# Side-chain changes in an antibody against a galectin

The target was a galectin from a jawed vertebrate, a member of a protein family known for binding β-galactoside sugars. The modelled site spanned several β-strands, an adjoining loop and the C-terminal tail, mixing charged and hydrophobic side chains.

Target sequence: MALRFEASYPEGLCPGWSVIVKGETSSNANMFEINFLCNAGDQIAFHFNPRFSDSRIVCNSFLSNRWGPEEVTDTFPLKEKEPFQIEIYSDPDYFHVSIDENKILQYKHRQKQLSAITKLQVVKDVRISSMEITKRGLY

Starting antibody Fv: VH: QVQLVQSGAEVKKPGASVKVSCKASGYTFTDYKMHWVRQAPGQGLEWMGYIKPDTGKTKYNEKFKGKATMTSDTSASTAYMELSSLRSDDTAVYYCARGLGPFSNAFGYWGQGTTVTVSS VL: DIVMTQSPSTLSASVGDRVTITCKASQSINIFLAWYQQKPGKAPKLLISDASKLQSGVPSRFSGSGSGTEFTLTISSLQPDDFATYFCQQAQSFPTTFGQGTKLEIK

Computed backbone of the complex, before any changes:
Amino acid sequence: MALRFEASYPEGLCPGWSVIVKGETSSNANMFEINFLCNAGDQIAFHFNPRFSDSRIVCNSFLSNRWGPEEVTDTFPLKEKEPFQIEIYSDPDYFHVSIDENKILQYKHRQKQLSAITKLQVVKDVRISSMEITKRGLY
Amino acid sequence: QVQLVQSGAEVKKPGASVKVSCKASGYTFTDYKMHWVRQAPGQGLEWMGYIKPDTGKTKYNEKFKGKATMTSDTSASTAYMELSSLRSDDTAVYYCARGLGPFSNAFGYWGQGTTVTVSS
Amino acid sequence: DIVMTQSPSTLSASVGDRVTITCKASQSINIFLAWYQQKPGKAPKLLISDASKLQSGVPSRFSGSGSGTEFTLTISSLQPDDFATYFCQQAQSFPTTFGQGTKLEIK
């Protein structure tokens, strides 16, 4: 596993927060992942997987030792070797994802205990320049 | 309580310029983009661009590059749009608008509009 | 640019009627569609965001549905205050674009 970045949030994810990831994809990138991980076991609350090979973004969760149904969008604004900014905003019901200010998707929370989401990992064909949390608040 | 109050109507001759203002209140001005939208008489709505007051960064609809210049004064919580080299087809109502949230592009709040009339 | 096509351009209806306005995007915009009402001389008023999210203060007779490329605004029982022009907007990507409008007139 090609871990590129990891951050921990011991008190868990709060509704109204945005995670802002700035980076650049590798030459000949195939895919990368941003994973929101739970503090227990190998659970993935939100798996965000841009795939360059077919220009799709695949989202899912790994809960109760199994993958759920995939949620896929054909909206794919990422370009190889170009800088990007991905913002993932959490409200009580959804993750909301924007790439370079373009709205990409929303993903209904399957892990409903948001305080259990304590880690973010970025893996595979990407270089991360920064990651920050912005407390945008609920609206 | 979010309020966007625009400057008054303008009548201009072709070739002139005009600067429309939009004063914001009831929220933190620097947290939100300010958008500009035009509506020609009897026509639909056209997005012109935005400014981010915290950085001064702008994004323009390609159609209005070179025509419109967007600025802001954060100390006055006011956004501005200047239109240059006015022609008769620049006659329209110009609105400022703010999204529902900091990253939303659905416009929940609108100024009252500023009518700009260009006639010889 | 994403082209938004509304239909019909004009709709005549009576108080109490159920009316439907449709909006089609030239490519998928997921759920990122907004609906606005505009009366003469006034700024547009946001009715619905994210295809189906009814805004505070908007009567429950208004509803929205759809995803991808096709979207619908429905008024379940038309009231006198509802005679206006309606616009859809794709709020996904820049330049954000609007439909040409649907004028709802009293029959």
């Amino acid at each position: 596993m090609a871990l590129r970045f990891e951050a921990s949030y011991p008190e868990g994810l709060c509704p109204g927060w945005s995670v802002i990831v700035k980076g650049e994809t590798s030459s000949n990138a195939n895919m990368f992942e941003i994973n929101f991980l739970c503090n227990a076991g190998d659970q993935i609350a939100f798996h965000f997987n841009p795939r360059f090979s077919d220009s799709r973004i695949v989202c899912n969760s790994f809960l109760s030792n199994r993958w759920g149904p995939e949620e896929v969008t054909d909206t794919f604004p990422l370009k190889e070797k170009e800088p990007f900014q991905i913002e993932i905003y959490s409200d009580p019901d959804y993750f909301h994802v924007s790439i370079d200010e373009n709205k990409i998707l929303q993903y209904k929370h399957r892990q409903k205990q948001l305080s259990a989401i304590t880690k973010l990992q970025v893996v595979k064909d990407v270089r991360i320049s920064s990651m920050e949390i912005t407390k945008r608040g609920l609206y | 309580q979010v309020q966007l109050v625009q400057s008054g109507a303008e009548v201009k001759k072709p070739g002139a310029s005009v600067k429309v203002s939009c004063k914001a209140s009831g929220y933190t001005f620097t947290d939100y983009k300010m958008h500009w939208v035009r509506q020609a008489p009897g026509q639909g709505l056209e997005w012109m661009g935005y400014i981010k007051p915290d950085t001064g960064k702008t994004k323009y609809n390609e159609k209005f590059k070179g025509k419109a210049t967007m600025t802001s004064d954060t100390s006055a919580s006011t956004a501005y749009m200047e239109l240059s080299s006015l022609r008769s087809d620049d006659t329209a109502v110009y609105y400022c608008a703010r999204g529902l949230g900091p990253f939303s592009n659905a416009f929940g709040y609108w100024g009252q509009g500023t009518t700009v009339t260009v006639s010889s | 640019d994403i082209v938004m096509t509304q239909s019909p351009s004009t709709l005549s209806a009576s108080v109490g009627d159920r009316v439907t306005i449709t909006c089609k995007a030239s490519q998928s915009i997921n759920i990122f569609l907004a609906w606005y009402q505009q009366k003469p001389g006034k700024a547009p008023k946001l009715l619905i965001s994210d295809a189906s999210k009814l805004q505070s203060g908007v009567p429950s007779r208004f509803s929205g549905s759809g995803s991808g490329t096709e979207f619908t605004l429905t008024i379940s029982s038309l009231q006198p205050d509802d005679f206006a022009t309606y616009f859809c907007q794709q709020a996904q990507s820049f330049p954000t674009t609007f439909g040409q409008g649907t004028k709802l007139e009293i029959k």

Every structure described here, and every gain, loss or neutral result, was estimated by computation rather than measured. Residues are numbered sequentially along each chain, not by an antibody scheme. Each variant was built on and compared with the current lead, initially the starting design.

## Heavy-chain Pro102→Arg and light-chain Phe32→Met

Heavy-chain Pro102, in CDR-H3, rested against target Arg136, while light-chain Phe32, in CDR-L1, covered target Lys103, Ile104 and Leu105. The variant scored far below the start and was dropped. It had no reliable binding geometry. Repulsion from Arg136 or loss of the ring could have been responsible.

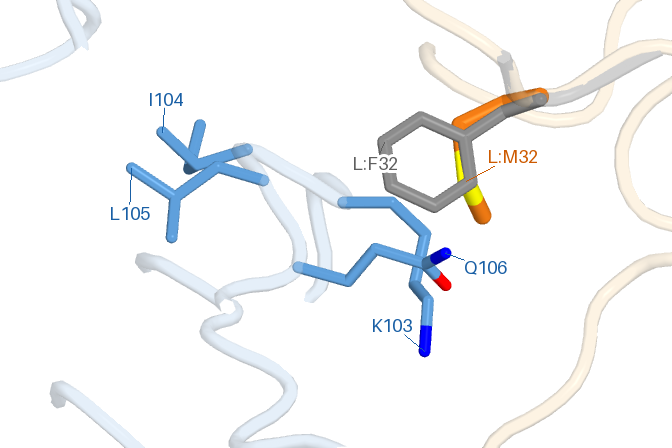
Light-chain Phe32→Met, overlaid on the earlier pose, with the old side chain gray, the new one orange and target Lys103 through Gln106 blue. Throughout, dashed lines are the polar contacts of just the one model drawn; the discussion ignores those that don't recur across predictions.

## Heavy-chain Asp31→Phe

Asp31, in CDR-H1, had no lasting contact with the target. Predicted affinity increased, making this the current lead. The new ring lay against target Gly137, whose lack of a side chain probably left room for a flat aromatic face. Elsewhere, heavy-chain Lys59 gained a salt bridge to target Glu101, and heavy-chain Phe103 reached target Ser98.

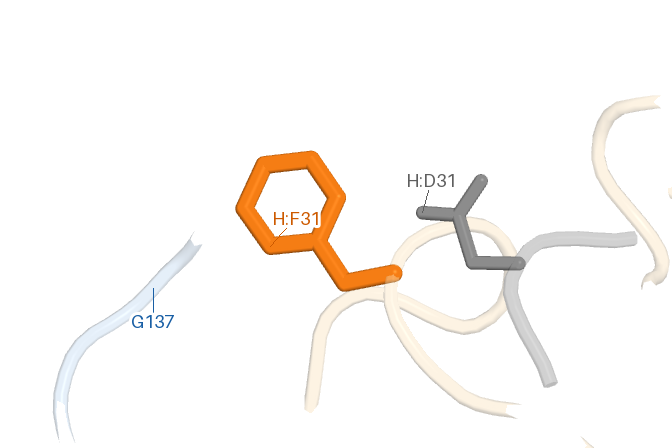
Heavy-chain Asp31→Phe beside target Gly137.

## Light-chain Phe32→Leu and Phe94→Tyr

Phe32 lay along target Lys103 through Leu105, and Phe94, in CDR-L3, leaned on target Glu101. Predicted binding was much weaker, and neither change was kept. The model found no convincing placement, leaving each change's role unclear.

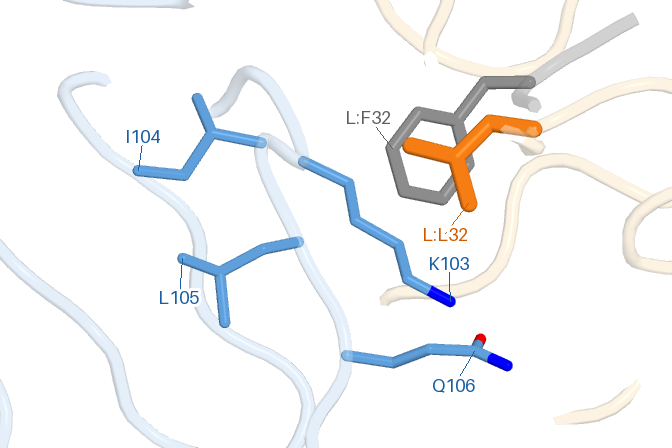
Light-chain Phe32→Leu with target Lys103 through Gln106.

## Light-chain Phe32→Leu and Ser93→Thr

The same change at Phe32 was paired with one at Ser93, a CDR-L3 residue that grazed target Asn102. This pair scored far below the current lead and was discarded. Again no dependable complex emerged, casting suspicion on the shared leucine.

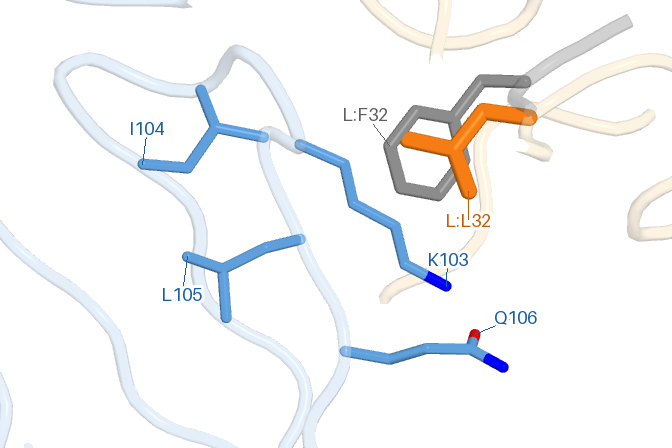
Light-chain Phe32→Leu near target Lys103, Ile104, Leu105 and Gln106.

## Light-chain Gln92→Asp

Gln92, in CDR-L3, sat against target Lys103 and hydrogen-bonded to its backbone through both main chain and side chain. Aspartate was predicted to destabilize the complex severely and was rejected. Its contacts could not be assigned, but a shorter side chain with no hydrogen-bond donor probably could not replace the amide.

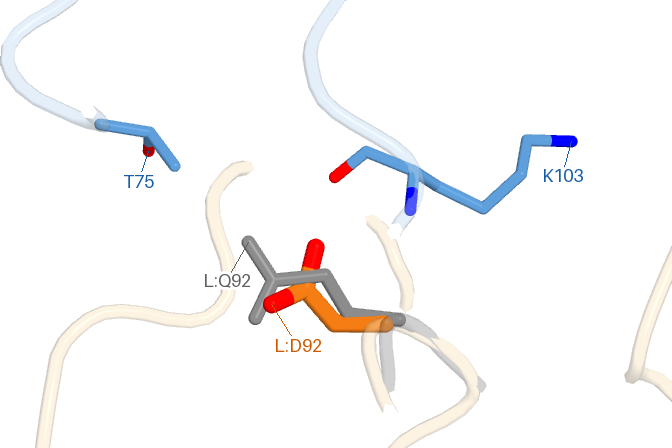
Light-chain Gln92→Asp, overlaid on the earlier pose, with target Thr75 and Lys103.

## Heavy-chain Phe31→Ile

Phe31 had been lying against target Gly137. Predicted affinity decreased sharply, so phenylalanine stayed. Isoleucine only brushed target Arg136, and the salt bridge from heavy-chain Lys59 to target Glu101 disappeared. Hydrophobicity alone seemed insufficient here, perhaps because a short, branched side chain lacks a ring's reach.

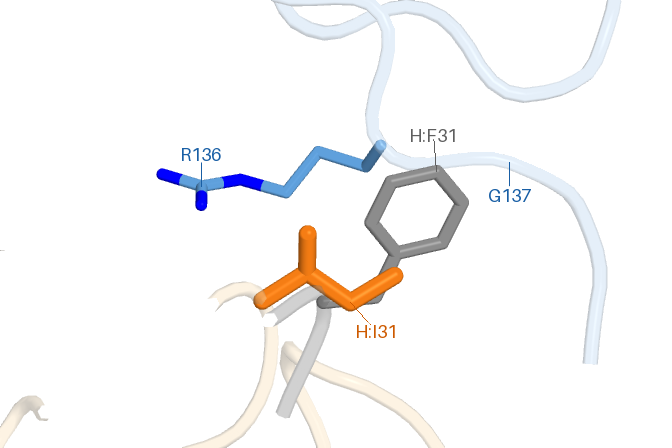
Heavy-chain Phe31→Ile with target Arg136 and Gly137.

## Heavy-chain Tyr50→Glu

Tyr50, in CDR-H2, hydrogen-bonded to target Glu101. The change was computed to be highly unfavorable and was not kept. No trustworthy arrangement was found, plausibly because a hydrogen-bond donor had become a negative charge facing another.

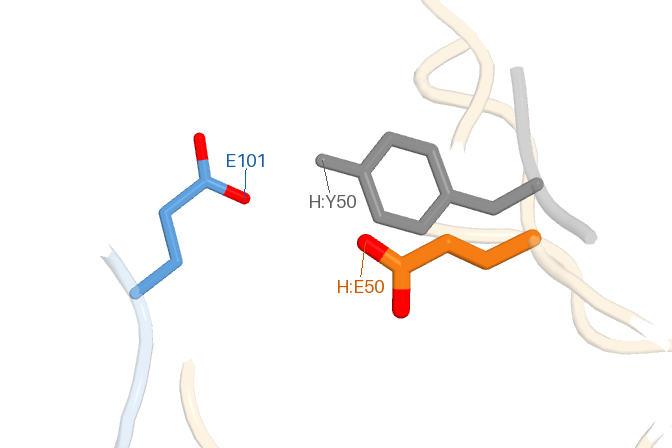
Heavy-chain Tyr50→Glu beside target Glu101.

## Light-chain Phe32→Leu

Here the ring covering target Lys103 through Leu105 was replaced on its own. The variant scored far below the current lead and was set aside, with its binding geometry unresolved. Leucine alone was thus enough for a large loss, suggesting that this strand needed a broad, flat partner. The earlier light-chain changes Phe94→Tyr and Ser93→Thr could not be judged separately.

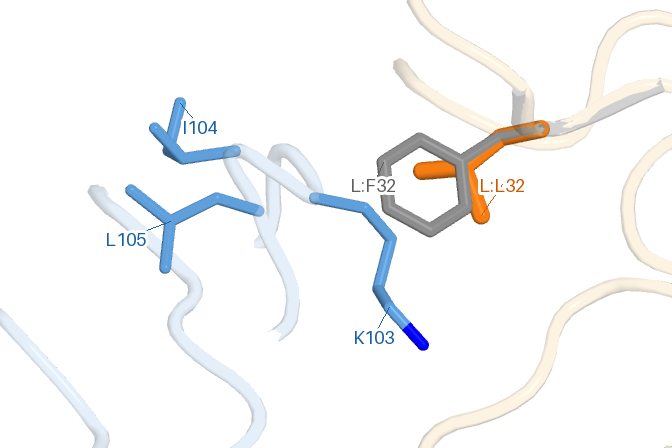
Light-chain Phe32→Leu, overlaid on the earlier pose, with target Lys103 through Leu105.

## Light-chain Gln92→Tyr

The glutamine that held the backbone of target Lys103 became a bulky aromatic. Predicted binding was far weaker, and glutamine remained. The complex could not be modelled with confidence. Together with the aspartate result, this suggested that glutamine's length and hydrogen-bonding geometry both mattered.

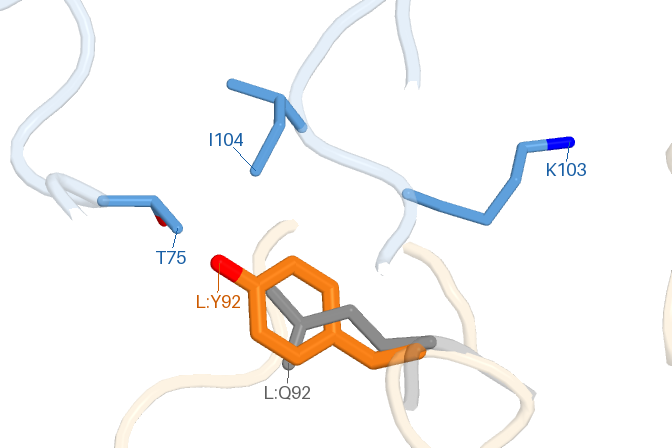
Light-chain Gln92→Tyr, overlaid on the earlier pose, with target Thr75, Lys103 and Ile104.

## Light-chain Ile31→Ala

Ile31, in CDR-L1, touched target Gln106. Predicted affinity was essentially unchanged, and the current lead stood. Alanine lost the contact, but light-chain Phe32 picked up Gln106 and heavy-chain Lys57 formed a salt bridge with target Glu101, which may have compensated.

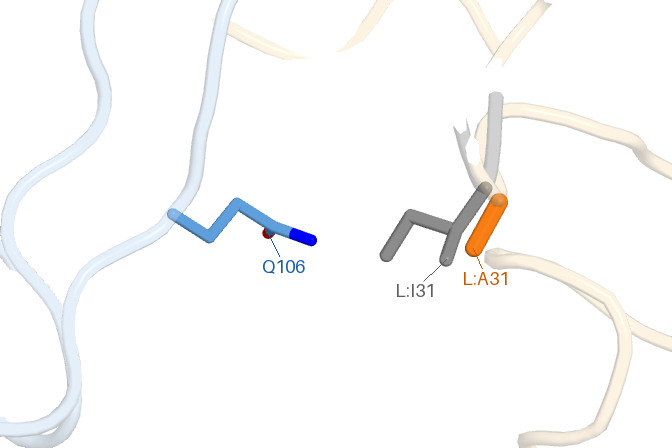
Light-chain Ile31→Ala beside target Gln106.

## Heavy-chain Asn105→Asp

Asn105, in CDR-H3, made no persistent target contact. The change was predicted to stabilize the complex and was carried forward. Aspartate formed a salt bridge with target Lys103, the likely source of the gain, since it added a complementary charge with little change in shape. Light-chain Asp50 also gained a hydrogen bond to target Gln106. Meanwhile, heavy-chain Phe103 lost a backbone hydrogen bond to Lys103, and heavy-chain Lys33 came close to that lysine's like charge.

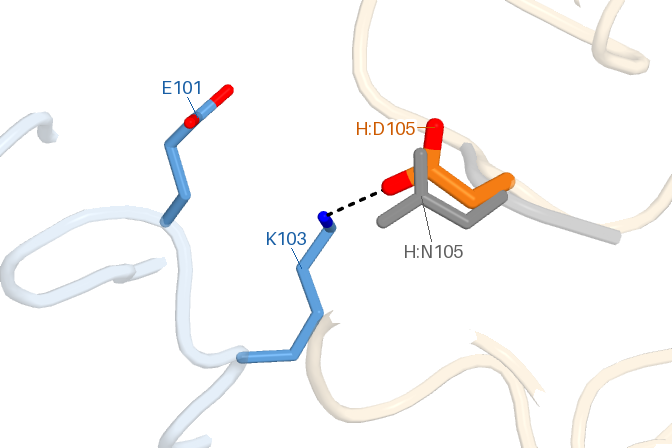
Heavy-chain Asn105→Asp with target Glu101 and Lys103.

## Heavy-chain Thr55→Asp

Thr55, in CDR-H2, had no regular partner on the target. The change was computed to be neutral and was not adopted. Aspartate found no partner either, which probably explained why this added charge mattered so little.

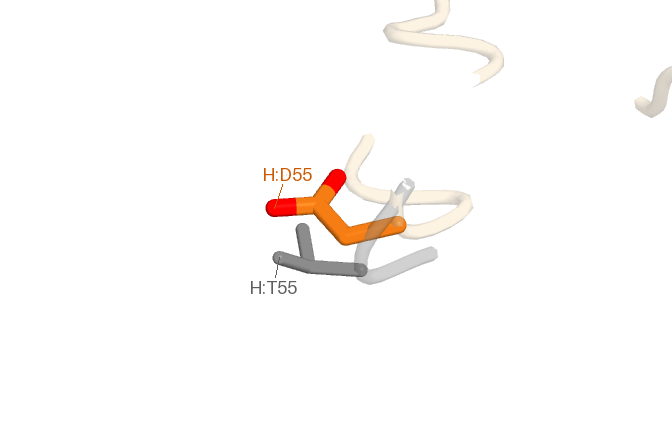
Heavy-chain Thr55→Asp, with no target residue near enough to show.

## Heavy-chain Tyr32→Trp

Tyr32, in CDR-H1, skimmed target Leu138 and Tyr139. The variant scored below the current lead and was dropped. Tryptophan made no lasting contact, and neighboring heavy-chain Phe31 lost its hold on target Arg136 and Gly137. The larger ring may have disturbed that packing, outweighing a new salt bridge from heavy-chain Lys33 to target Glu101.

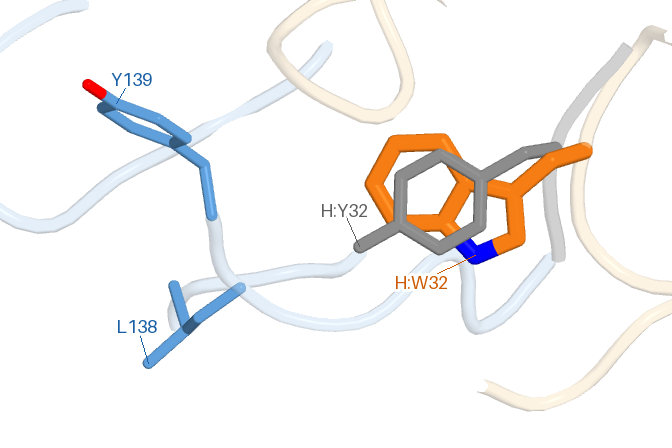
Heavy-chain Tyr32→Trp with target Leu138 and Tyr139.

## Heavy-chain Leu100→Trp and Gly101→Ser

Neither CDR-H3 residue consistently touched the target. Predicted binding was stronger, and both changes joined the current lead. The new residues made no steady contacts either, so direct interactions did not explain the gain. Heavy-chain Phe31 added contacts with target Lys135 and Leu138, while target Gln106 gained packing from light-chain Ile31 and lost its hydrogen bond to light-chain Asp50. A shift in loop shape was one possibility, but neither change could be credited alone.

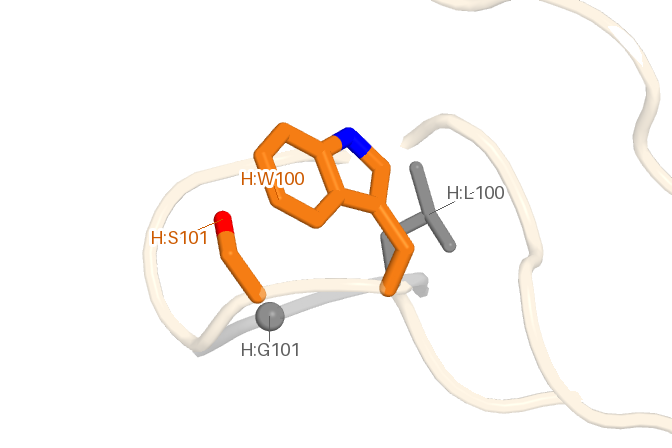
Heavy-chain Leu100→Trp and Gly101→Ser, with no target residue near enough to show.

## Heavy-chain Phe31→Tyr

Phe31 now spanned target Lys135 through Leu138. The variant scored about level with the current lead, which was retained. Tyrosine kept only Arg136 and Gly137, while heavy-chain Trp100, Ser101 and Pro102 gained contact with target Tyr139. Preserving the ring probably made this change more tolerable than isoleucine.

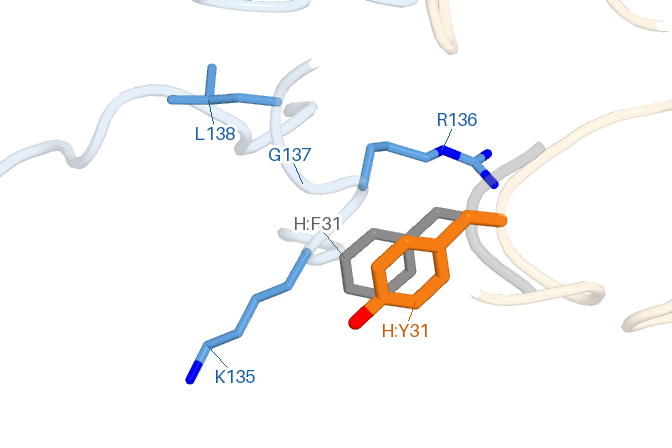
Heavy-chain Phe31→Tyr with target Lys135 through Leu138.

## Light-chain Phe32→Tyr

Phe32 still covered target Lys103 through Leu105. Predicted affinity held steady, and phenylalanine stayed. Tyrosine rested on Lys103 and Ile104 and hydrogen-bonded to the backbone of Leu105. The ring appeared to be the important feature, with the extra bond bringing no clear net benefit.

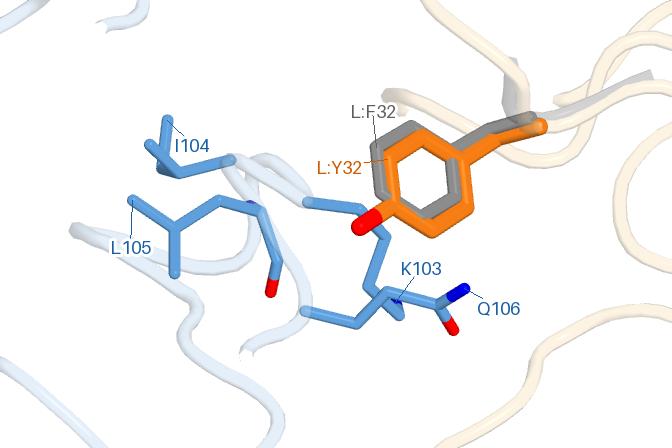
Light-chain Phe32→Tyr with target Lys103 through Gln106.

## The resulting design

The best design carried heavy-chain Asp31→Phe, Leu100→Trp, Gly101→Ser and Asn105→Asp, with the light chain unchanged. It scored far above the start, and its interface was predicted with confidence.

Final sequence: VH: QVQLVQSGAEVKKPGASVKVSCKASGYTFTFYKMHWVRQAPGQGLEWMGYIKPDTGKTKYNEKFKGKATMTSDTSASTAYMELSSLRSDDTAVYYCARGWSPFSDAFGYWGQGTTVTVSS VL: DIVMTQSPSTLSASVGDRVTITCKASQSINIFLAWYQQKPGKAPKLLISDASKLQSGVPSRFSGSGSGTEFTLTISSLQPDDFATYFCQQAQSFPTTFGQGTKLEIK

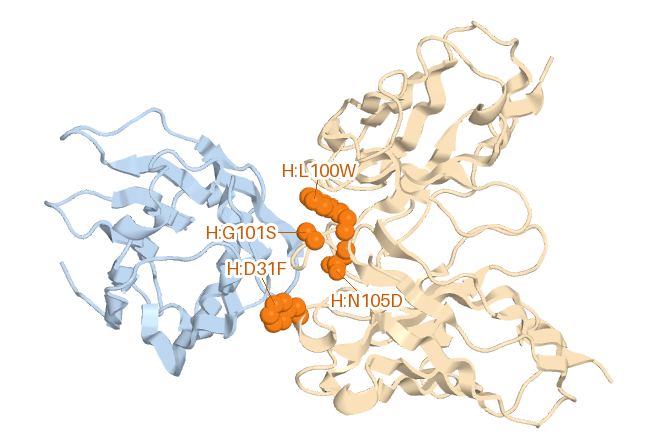
The whole final complex, with the target pale blue, the binder pale orange and side chains that differ from the start as orange spheres.

## What this target wants from a binder

Along the target's Lys103–Leu105 strand, the predictions favored phenylalanine or tyrosine at light-chain 32, glutamine at light-chain 92 to bond with the backbone, and aspartate at heavy-chain 105 to pair with Lys103. At the target's tail they favored phenylalanine or tyrosine at heavy-chain 31. Heavy-chain Trp100 and Ser101 were favored as a pair, apparently indirectly.

Target Glu101 was surrounded by a hydrogen bond from heavy-chain Tyr50, salt bridges from heavy-chain Lys57 and Lys59, and the ring of light-chain Phe94. Heavy-chain Pro102 and Phe103 supplied nonpolar packing around target Tyr89, though neither was changed alone.

The predictions argued against aliphatic replacements for the rings at light-chain 32 and heavy-chain 31, an acid at heavy-chain 50, aspartate or tyrosine at light-chain 92 and, less strongly, tryptophan at heavy-chain 32.